An exposed β-strand poses a particular chemical problem: its backbone offers hydrogen bonds to almost any partner strand, so a binder must also match the greasy and charged side chains around it. This site, on a transglutaminase-like domain-containing protein from Agaricales, has such a strand, with aromatic rings, arginines and an aspartate nearby.

The target: MIKSTSTPPVSGRRLPPKPTRLPTPPPEPEPVYEEPEQASETSTLSCIKCYDFSSVDNHAAQFPRHTIVSLDQLSYDLTSPWETETEKFRAIFTWLHHNIAYDADAFFCGNVQASTPEATLESGLAVCDGYAGLFTSLAERSGLQAMKVTGHGKGFGYIPTEAGGLVPQYQGNHAWNCALMDGEWRLVDSCWGAGAVSSSGFSKLFKPTWFTFTNAEFGKRHYPEDPAYQLISDEDGGPVSWEDYILEPEGPLLFNDFYDHDFSPQFVQPSTKYLQSGTWVSFHLFKLCEHISTAEADNYVHVISLPDGSRTPLTLNDSGGWSATVYVPAGEGEVSLFYITKIGDKDAKGLTVRDYNASVGRKAMYFGGLCRWTVV

The starting minibinder: MKLKVVVDVDSGGFYLSKLYEFTEDLTEEEIKEVIEEFEEIAEKYGNFRITFEIIKNGRKILEITEIR

Computed backbone of the complex, before any changes:
């Protein structure tokens, strides 16, 4: 019988007890202080975008706040099973989601006080600063490197600046982290990862994109007071100015299925909410990374739906995404990107554009929404 | 008769859109069943907008929008 279950924890596994004796190490390299410090790229996950964190996340859920005796012990318990720094940081990120709630009352009443990591653990309440502080404390207790970053975030109550409007003066309103994960400094927002604030308070909603976003993606919604903490590589366009950040147009409305189907909010095109009517528009849809299958058998037919209800299917292009160029008629309205969930009584996963075209006007169809633009 | 149903949900940061389109003749009972199905989906989420369009011979004969 084939045993492929991951049901046992890494049980019988070698999570070291608090060691009373070190194992015999492999031969240490002779210290050569003229050699560069080794950043080990080979210890990284193959791809953070598509890596399955479920084992890490399930482990992090096993430590309810009320059972915690110390931050040192919590940090050890969260991180010690994992070999990579990325997994260790993920455990901390996920634990915060489960165990800390946003202090919406303090936020709305303007009664926000700085809190220590110990105070945050005890109360289970924090604003962004407390999340970032506790994240840093737990990381440092495990020998990881993390820092709190303060700046501007496009969070609750944010109103985009209109095109052609005056550039608002920089004003800090948020805090998050940067963390050294397996040789790479990455930006992380454990506060926005834990849930969302609305006029009705805090809703706990796990948003792991605030862990897996590239620094460039993260920088669409975060601007650090010290621009050195943007950490955007030259290949991703490098750091941006306050003006470019705050004046960047808002993107299309992304539905939950957009994320559930592993589509890239960074590379969806058009990247702006408003489409000019009476023009040809090129639409592009990409997966989060190259490791996610674009095979027909694993995917759906995707269609652009115009305000008059006419639809144009996207086709797979040479870049590994789906695209179509569509004339958007004059007049106001909405353009939606849908995927076909069913045709007739048949599940549509794996069906082709040819199957769709043969069914139009002949069979009932069900659609799920991916994203939506506004036509002006 | 063709039936189009669009349900848009915006509930606590949860955004959903669903569309259903028949392209063949439906009986009144079949239309009723689809409407009830979509209303049940929408009620699960709370805040919603549902649009029903009934189209006969390429012409919209009825459009109903419910907002809650």
């Amino acid at each position: 019988m084939i045993k492929s279950t991951s049901t046992p924890p890494v049980s019988g596994r070698r999570l070291p007890p608090k060691p009373t004796r070190l194992p015999t190490p492999p031969p240490e390299p002779e210290p050569v202080y003229e050699e560069p410090e080794q950043a080990s790229e080979t210890s990284t996950l193959s791809c953070i975008k598509c890596y399955d964190f479920s084992s890490v996340d399930n482990h992090a859920a096993q430590f309810p706040r009320h059972t915690i005796v110390s931050l040192d012990q919590l940090s050890y318990d969260l991180t010690s099973p994992w070999e990579t720094e990325t997994e260790k940081f993920r455990a901390i990120f996920t634990w915060l989601h489960h165990n800390i709630a946003y202090d919406a009352d303090a936020f709305f009443c303007g009664n926000v006080q700085a809190s220590t990591p110990e105070a945050t653990l005890e109360s289970g309440l924090a604003v962004c600063d407390g999340y970032a502080g506790l994240f840093t404390s737990l990381a440092e207790r495990s020998g990881l490197q993390a820092m709190k970053v303060t700046g501007h975030g496009k969070g609750f109550g944010y109103i985009p600046t209109e095109a052609g409007g005056l550039v608002p003066q920089y004003q800090g309103n948020h805090a998050w982290n940067c963390a050294l994960m397996d040789g790479e400094w990455r930006l992380v927002d454990s506060c926005w990862g834990a849930g969302a604030v609305s006029s009705s308070g805090f809703s706990k909603l796990f948003k792991p994109t605030w862990f897996t976003f590239t620094n460039a993606e993260f920088g669409k919604r975060h601007y650090p007071e010290d621009p050195a903490y943007q950490l955007i590589s030259d290949e991703d366009g490098g750091p941006v100015s306050w003006e470019d950040y705050i004046l960047e147009p808002e993107g299309p409305l992304l539905f939950n299925d957009f994320y559930d189907h592993d589509f890239s909010p960074q590379f969806v095109q058009p990247s702006t909410k408003y489409l000019q009517s009476g023009t040809w528009v090129s639409f592009h849809l990409f997966k989060l990374c190259e490791h996610i299958s674009t095979a027909e058998a694993d995917n759906y037919v995707h269609v652009i739906s115009l305000p008059d209800g006419s639809r144009t299917p996207l086709t797979l292009n040479d870049s590994g995404g789906w695209s179509a160029t569509v004339y958007v008629p004059a007049g106001e309205g909405e353009v939606s990107l849908f995927y076909i969930t069913k045709i007739g009584d048949k599940d549509a996963k794996g069906l082709t554009v040819r199957d769709y075209n043969a069914s139009v006007g002949r069979k009932a169809m069900y659609f799920g929404g991916l994203c939506r633009w506004t036509v002006v | 008769m063709k039936l189009k149903v669009v349900v848009d949900v915006d509930s606590g940061g949860f955004y959903l859109s669903k569309l259903y389109e028949f392209t063949e003749d439906l009986t009144e009972e079949e239309i009723k069943e689809v409407i009830e199905e979509f209303e049940e989906i929408a009620e699960k989420y709370g805040n919603f907008r549902i649009t029903f369009e009934i189209i006969k011979n390429g012409r919209k004969i009825l459009e109903i929008t419910e907002i809650r």

Structures and binding effects alike are computed here, and experiments might show otherwise.

The 68-residue binder lays its second strand against target M365, F367 and G369. In what follows, residues numbered 200 or above are the target's, and the rest are the binder's. Each variant is built on, and compared with, the best design so far: the incumbent.

We begin with L16R/F22Y, both on that second strand. L16 only grazes F255, while F22 rests on A364. Predicted binding is about the same, so the starting design stays. R16 forms a salt bridge with D257, but the binder shifts, Y22 has no lasting contact, and Y15 leaves L253. Gains and losses may cancel.

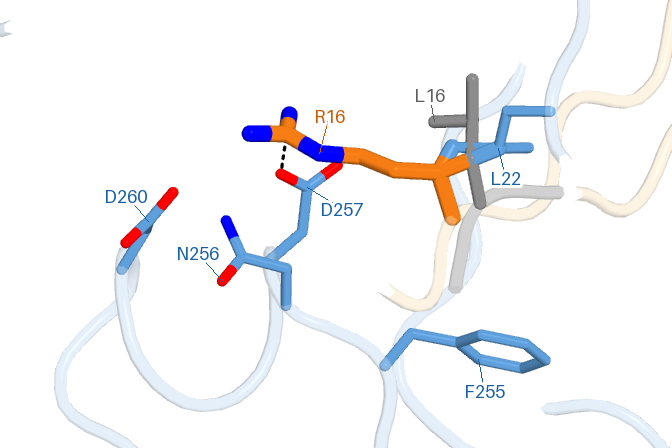
L16R near target F255, N256 and D257, with the old side chain gray, the new one orange and target residues blue. Only one of the repeated predictions is pictured each time, with dashes for its possible hydrogen bonds; the discussion ignores those that don't recur across predictions.

Y15D/Y20K changes two tyrosines on the same strand. Y15 lies against L253 and F255 and hydrogen-bonds to N256 through its backbone; Y20 leans on Y366. Predicted affinity decreases sharply, and the model finds no reliable placement for the binder. Putting charges where rings covered hydrophobic surface is a plausible cause, though neither mutation is tested alone.

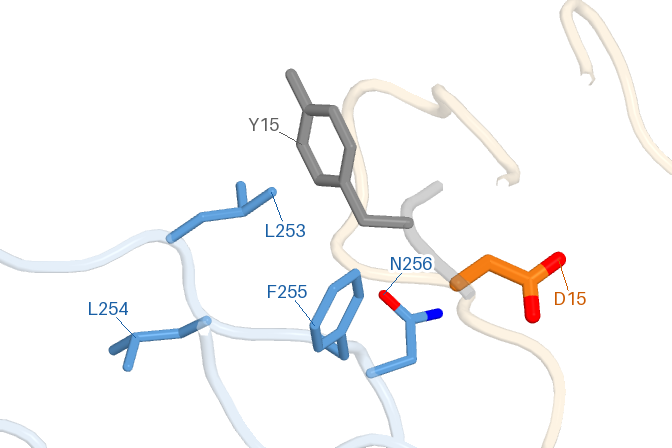
Y15D laid onto the earlier pose, beside target L253, F255 and N256.

In L19I/E21R/F22L, the leucine touches F338 and F367, the glutamate forms a salt bridge with R311, and the phenylalanine sits on A364. L19 and E21 also pair with the target's backbone. Predicted binding is much weaker, again without a dependable pose. An arginine facing R311 would turn attraction into repulsion, and the branched isoleucine may fit its patch poorly.

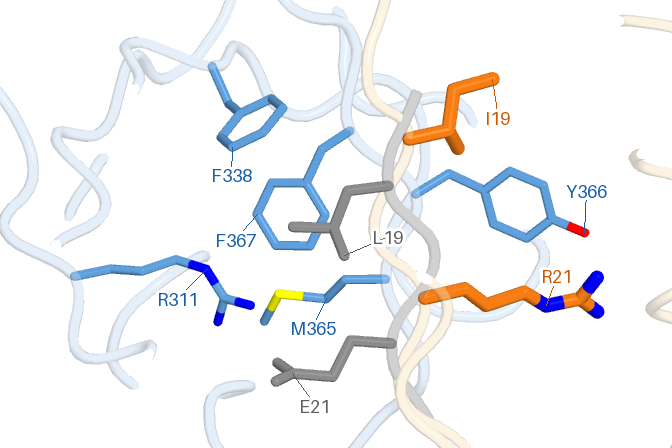
E21R and L19I laid onto the earlier pose, with target R311, F338 and F367.

V6T/Y20F alters a first-strand valine with no regular target contact and the tyrosine on Y366. Predicted affinity increases, making this the incumbent. T6 stays out of the interface, while F20 touches A364 as well as Y366. Shedding the hydroxyl may let the ring settle closer, although T6 could contribute through the fold.

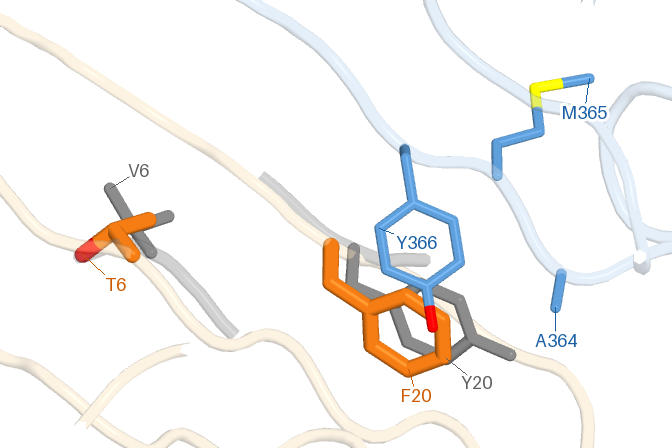
Y20F and V6T, with target A364, M365 and Y366.

Next comes D8Q/F14N/N47L. On the first strand, D8 forms a salt bridge with R372; F14 lies against N256, and loop residue N47 has no consistent partner. The result is far weaker predicted binding. The binder moves, Q8 and L47 hold nothing, N14 merely brushes the surface, and S17 loses its hydrogen bond to R372. Giving up both a charge pair and a ring probably loosens this end of the interface.

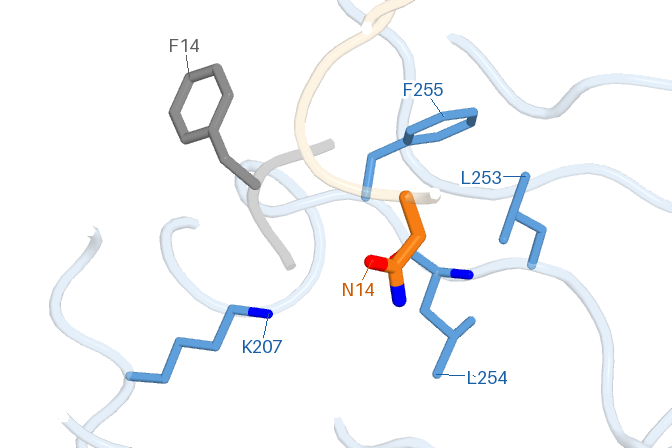
F14N with the old binder laid onto the new pose, near target K207, L253 and L254.

K18R/K44P involves a second-strand lysine paired with D257 and a loop lysine without steady target contact. Predicted binding is stronger, and both mutations carry forward. R18 keeps the salt bridge and also lies over G368, where the lack of a side chain may leave room for its flat guanidinium group. Elsewhere, G13's backbone gains a hydrogen bond to K207, and E37 a salt bridge with K342. P44 makes no contact but might stiffen its loop.

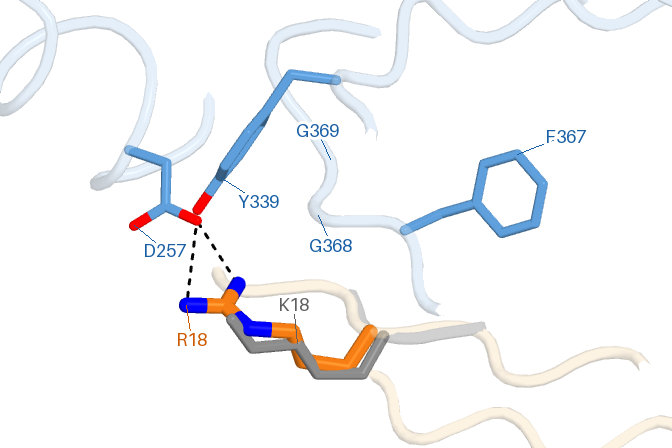
K18R with target D257, Y339 and G368.

F14M/E37P replaces the ring that now touches both L205 and N256, along with that helix glutamate paired with K342. Predicted affinity is essentially unchanged, and the incumbent stays. M14 only skims its neighbours and P37 makes no contact, while residues 21 to 23 pick up packing that may compensate.

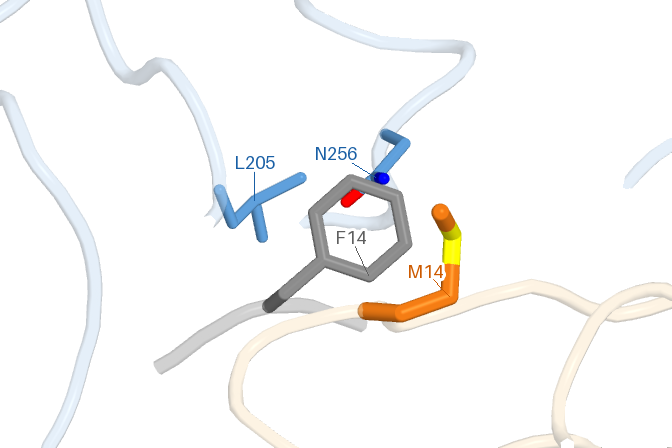
F14M beside target L205 and N256.

F20A/E37K/N47A removes the ring on A364 and Y366, reverses the charge facing K342, and trims an asparagine now hydrogen-bonded to S200. Predicted binding holds level, so nothing is adopted. A20 still touches Y366, K37 and A47 lose their partners, and F22 moves onto Y366, perhaps covering for the missing ring. Neither F20 nor the K342 salt bridge looks indispensable.

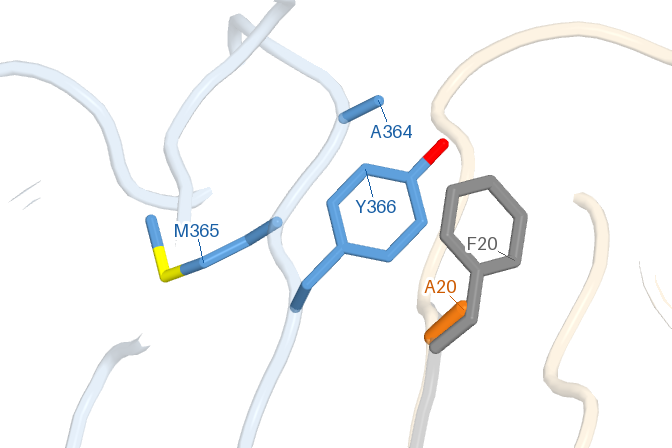
F20A with target A364, M365 and Y366.

Y45F takes the hydroxyl off a loop tyrosine that rests on L205. With this one mutation, predicted affinity increases, and the variant becomes the incumbent. Yet F45 has no steady target contact, and E37 trades its K342 salt bridge for a hydrogen bond to Y366. The contacts do not readily explain the gain.

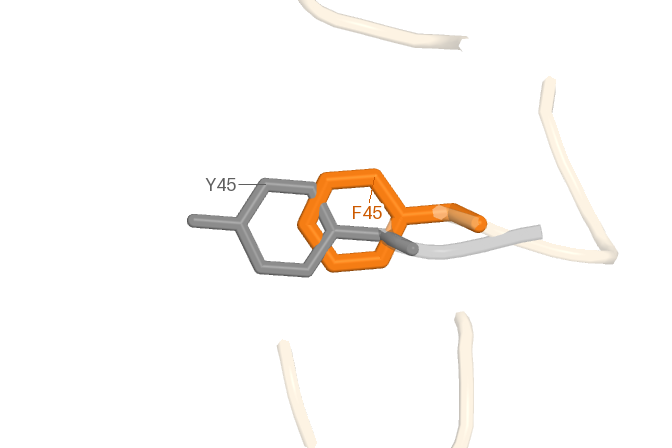
Y45F with the old binder laid onto the new pose and no target residue close enough to draw.

K4R/S11D/F14Y changes two first-strand residues that currently have no regular partner, plus the ring on L205 and N256. Predicted binding is stronger, and all three are kept. Y14 preserves the ring's contacts, D11 makes none, and R4 sits near the like-charged R311. No new attraction stands out, so the cause remains unclear.

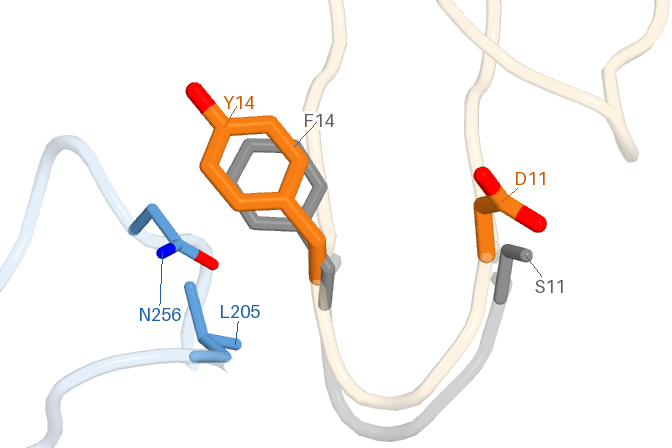
F14Y and S11D, with target L205 and N256.

Y15F/E24M targets the tyrosine on L253 and F255 and a loop glutamate that just reaches G361. Predicted affinity decreases, leaving the incumbent in place. F15 retains the packing and the backbone bonds to N256, while M24 has no lasting contact. The missing hydroxyl or an exposed methionine could be responsible; the contacts cannot say.

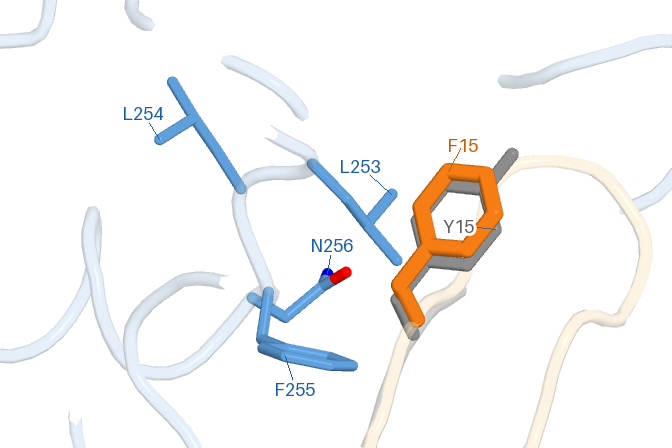
Y15F with target L253, F255 and N256.

D8Q/R18Y/T23M changes the residues that form salt bridges with R372 and D257, and a loop threonine hydrogen-bonded to G361's backbone. Predicted binding is far weaker. Q8 hardly reaches R372, Y18 offers D257 a neutral hydrogen bond, and M23 spreads over G361, K363 and A364. The pose shifts and S17 again lets go of R372, as in the earlier variant containing D8Q. The added packing apparently cannot replace the lost charge pairs.

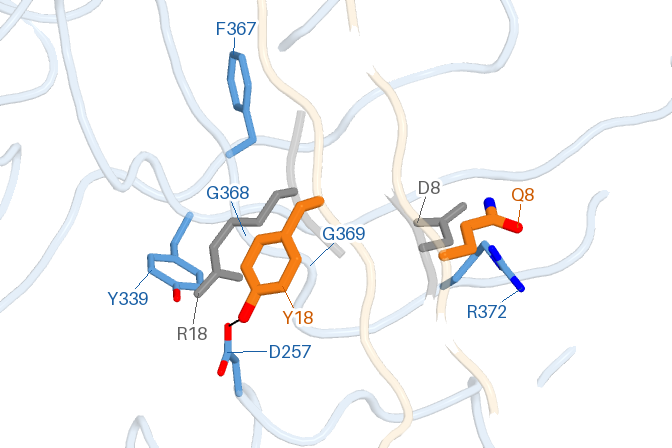
R18Y and D8Q, with target D257, G368 and R372.

E21S/I55T swaps out the glutamate paired with R311 and a third-strand isoleucine with no steady target contact. Here predicted affinity decreases. S21 keeps the backbone bond to M365 and hydrogen-bonds to R311, likely a poorer match than a carboxylate. T23 also loses its bond to G361, and T55, still without a partner, might weaken the binder's own packing.

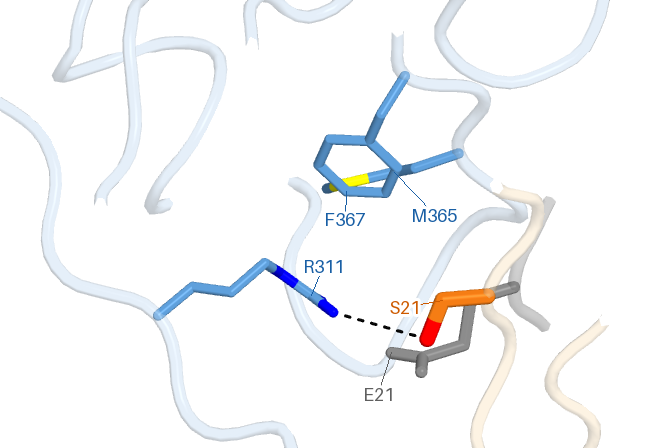
E21S with target R311, M365 and F367.

L3V/Y15F/F22V combines a first-strand leucine outside the interface, the tyrosine on L253 and F255, and the ring now touching K363 and A364. Predicted binding changes little, and the incumbent remains. F15 again preserves its contacts, V22 keeps A364, and T23 touches G361 without its hydrogen bond. The hydroxyl at 15 thus seems dispensable here, which casts some suspicion on the earlier E24M.

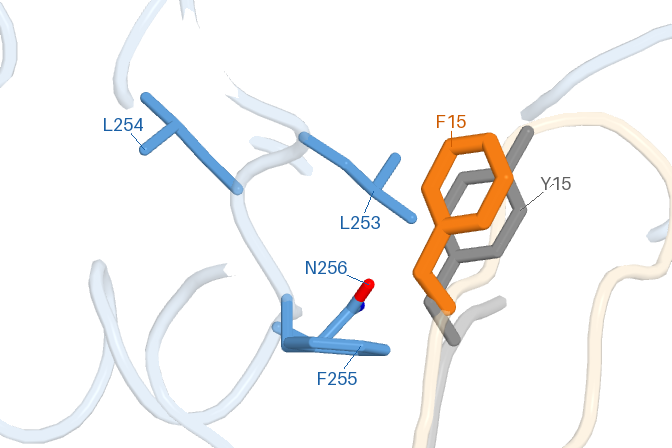
Y15F beside target L253, L254, F255 and N256.

E21S/T23E alters the partners of R311 and G361 together. Predicted affinity decreases steeply, and no trustworthy pose emerges. The earlier E21S variant suffered less, suggesting that T23E adds harm, perhaps because a long, charged side chain cannot reproduce threonine's close fit against the target loop.

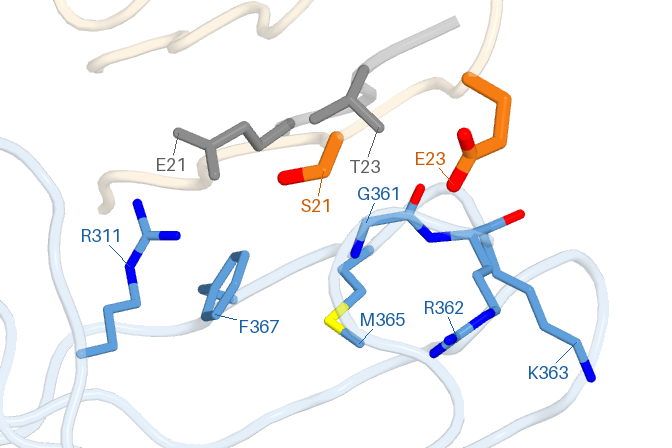
E21S and T23E laid onto the earlier pose, near target R311, G361 and M365.

The best design overall carries K4R/V6T/S11D/F14Y/K18R/Y20F/K44P/Y45F. Its interface is modelled with confidence, and its predicted binding is much stronger than the starting design's.

Its sequence: MKLRVTVDVDDGGYYLSRLFEFTEDLTEEEIKEVIEEFEEIAEPFGNFRITFEIIKNGRKILEITEIR

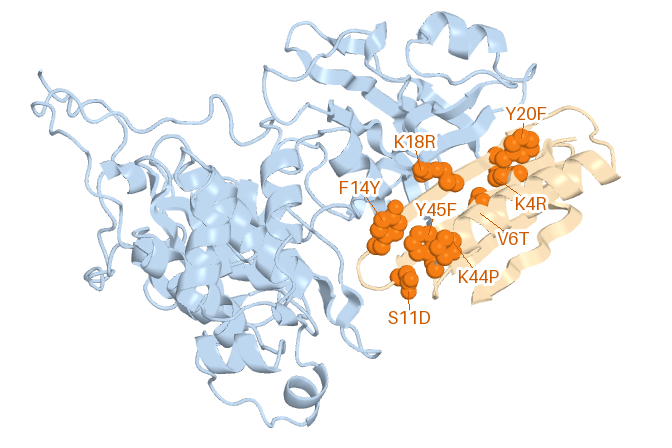
The final complex, with the target pale blue, the binder pale orange and side chains that differ from the start as orange spheres.

The predictions favor a binder strand whose backbone pairs with N256, G369, F367 and M365 through positions 15, 17, 19 and 21. Around it they favor complementary charges: aspartate at 8 for R372, supported by serine at 17; arginine at 18 for D257; and glutamate at 21 for R311. The hydrophobic patches suit aromatic rings at 14 and 15 and leucine at 19, with threonine at 23 meeting the target loop. Phenylalanine is favored at 20 and, for unclear reasons, at 45, while positions 20, 22 and 37 tolerate some change.

Most of this evidence comes from combined mutations. With that caveat, the predictions argue against neutralizing or reversing the charge pairs at 8, 18 and 21, placing charges at 15 and 20 or an acid at 23, and replacing the ring at 14 with a small polar residue.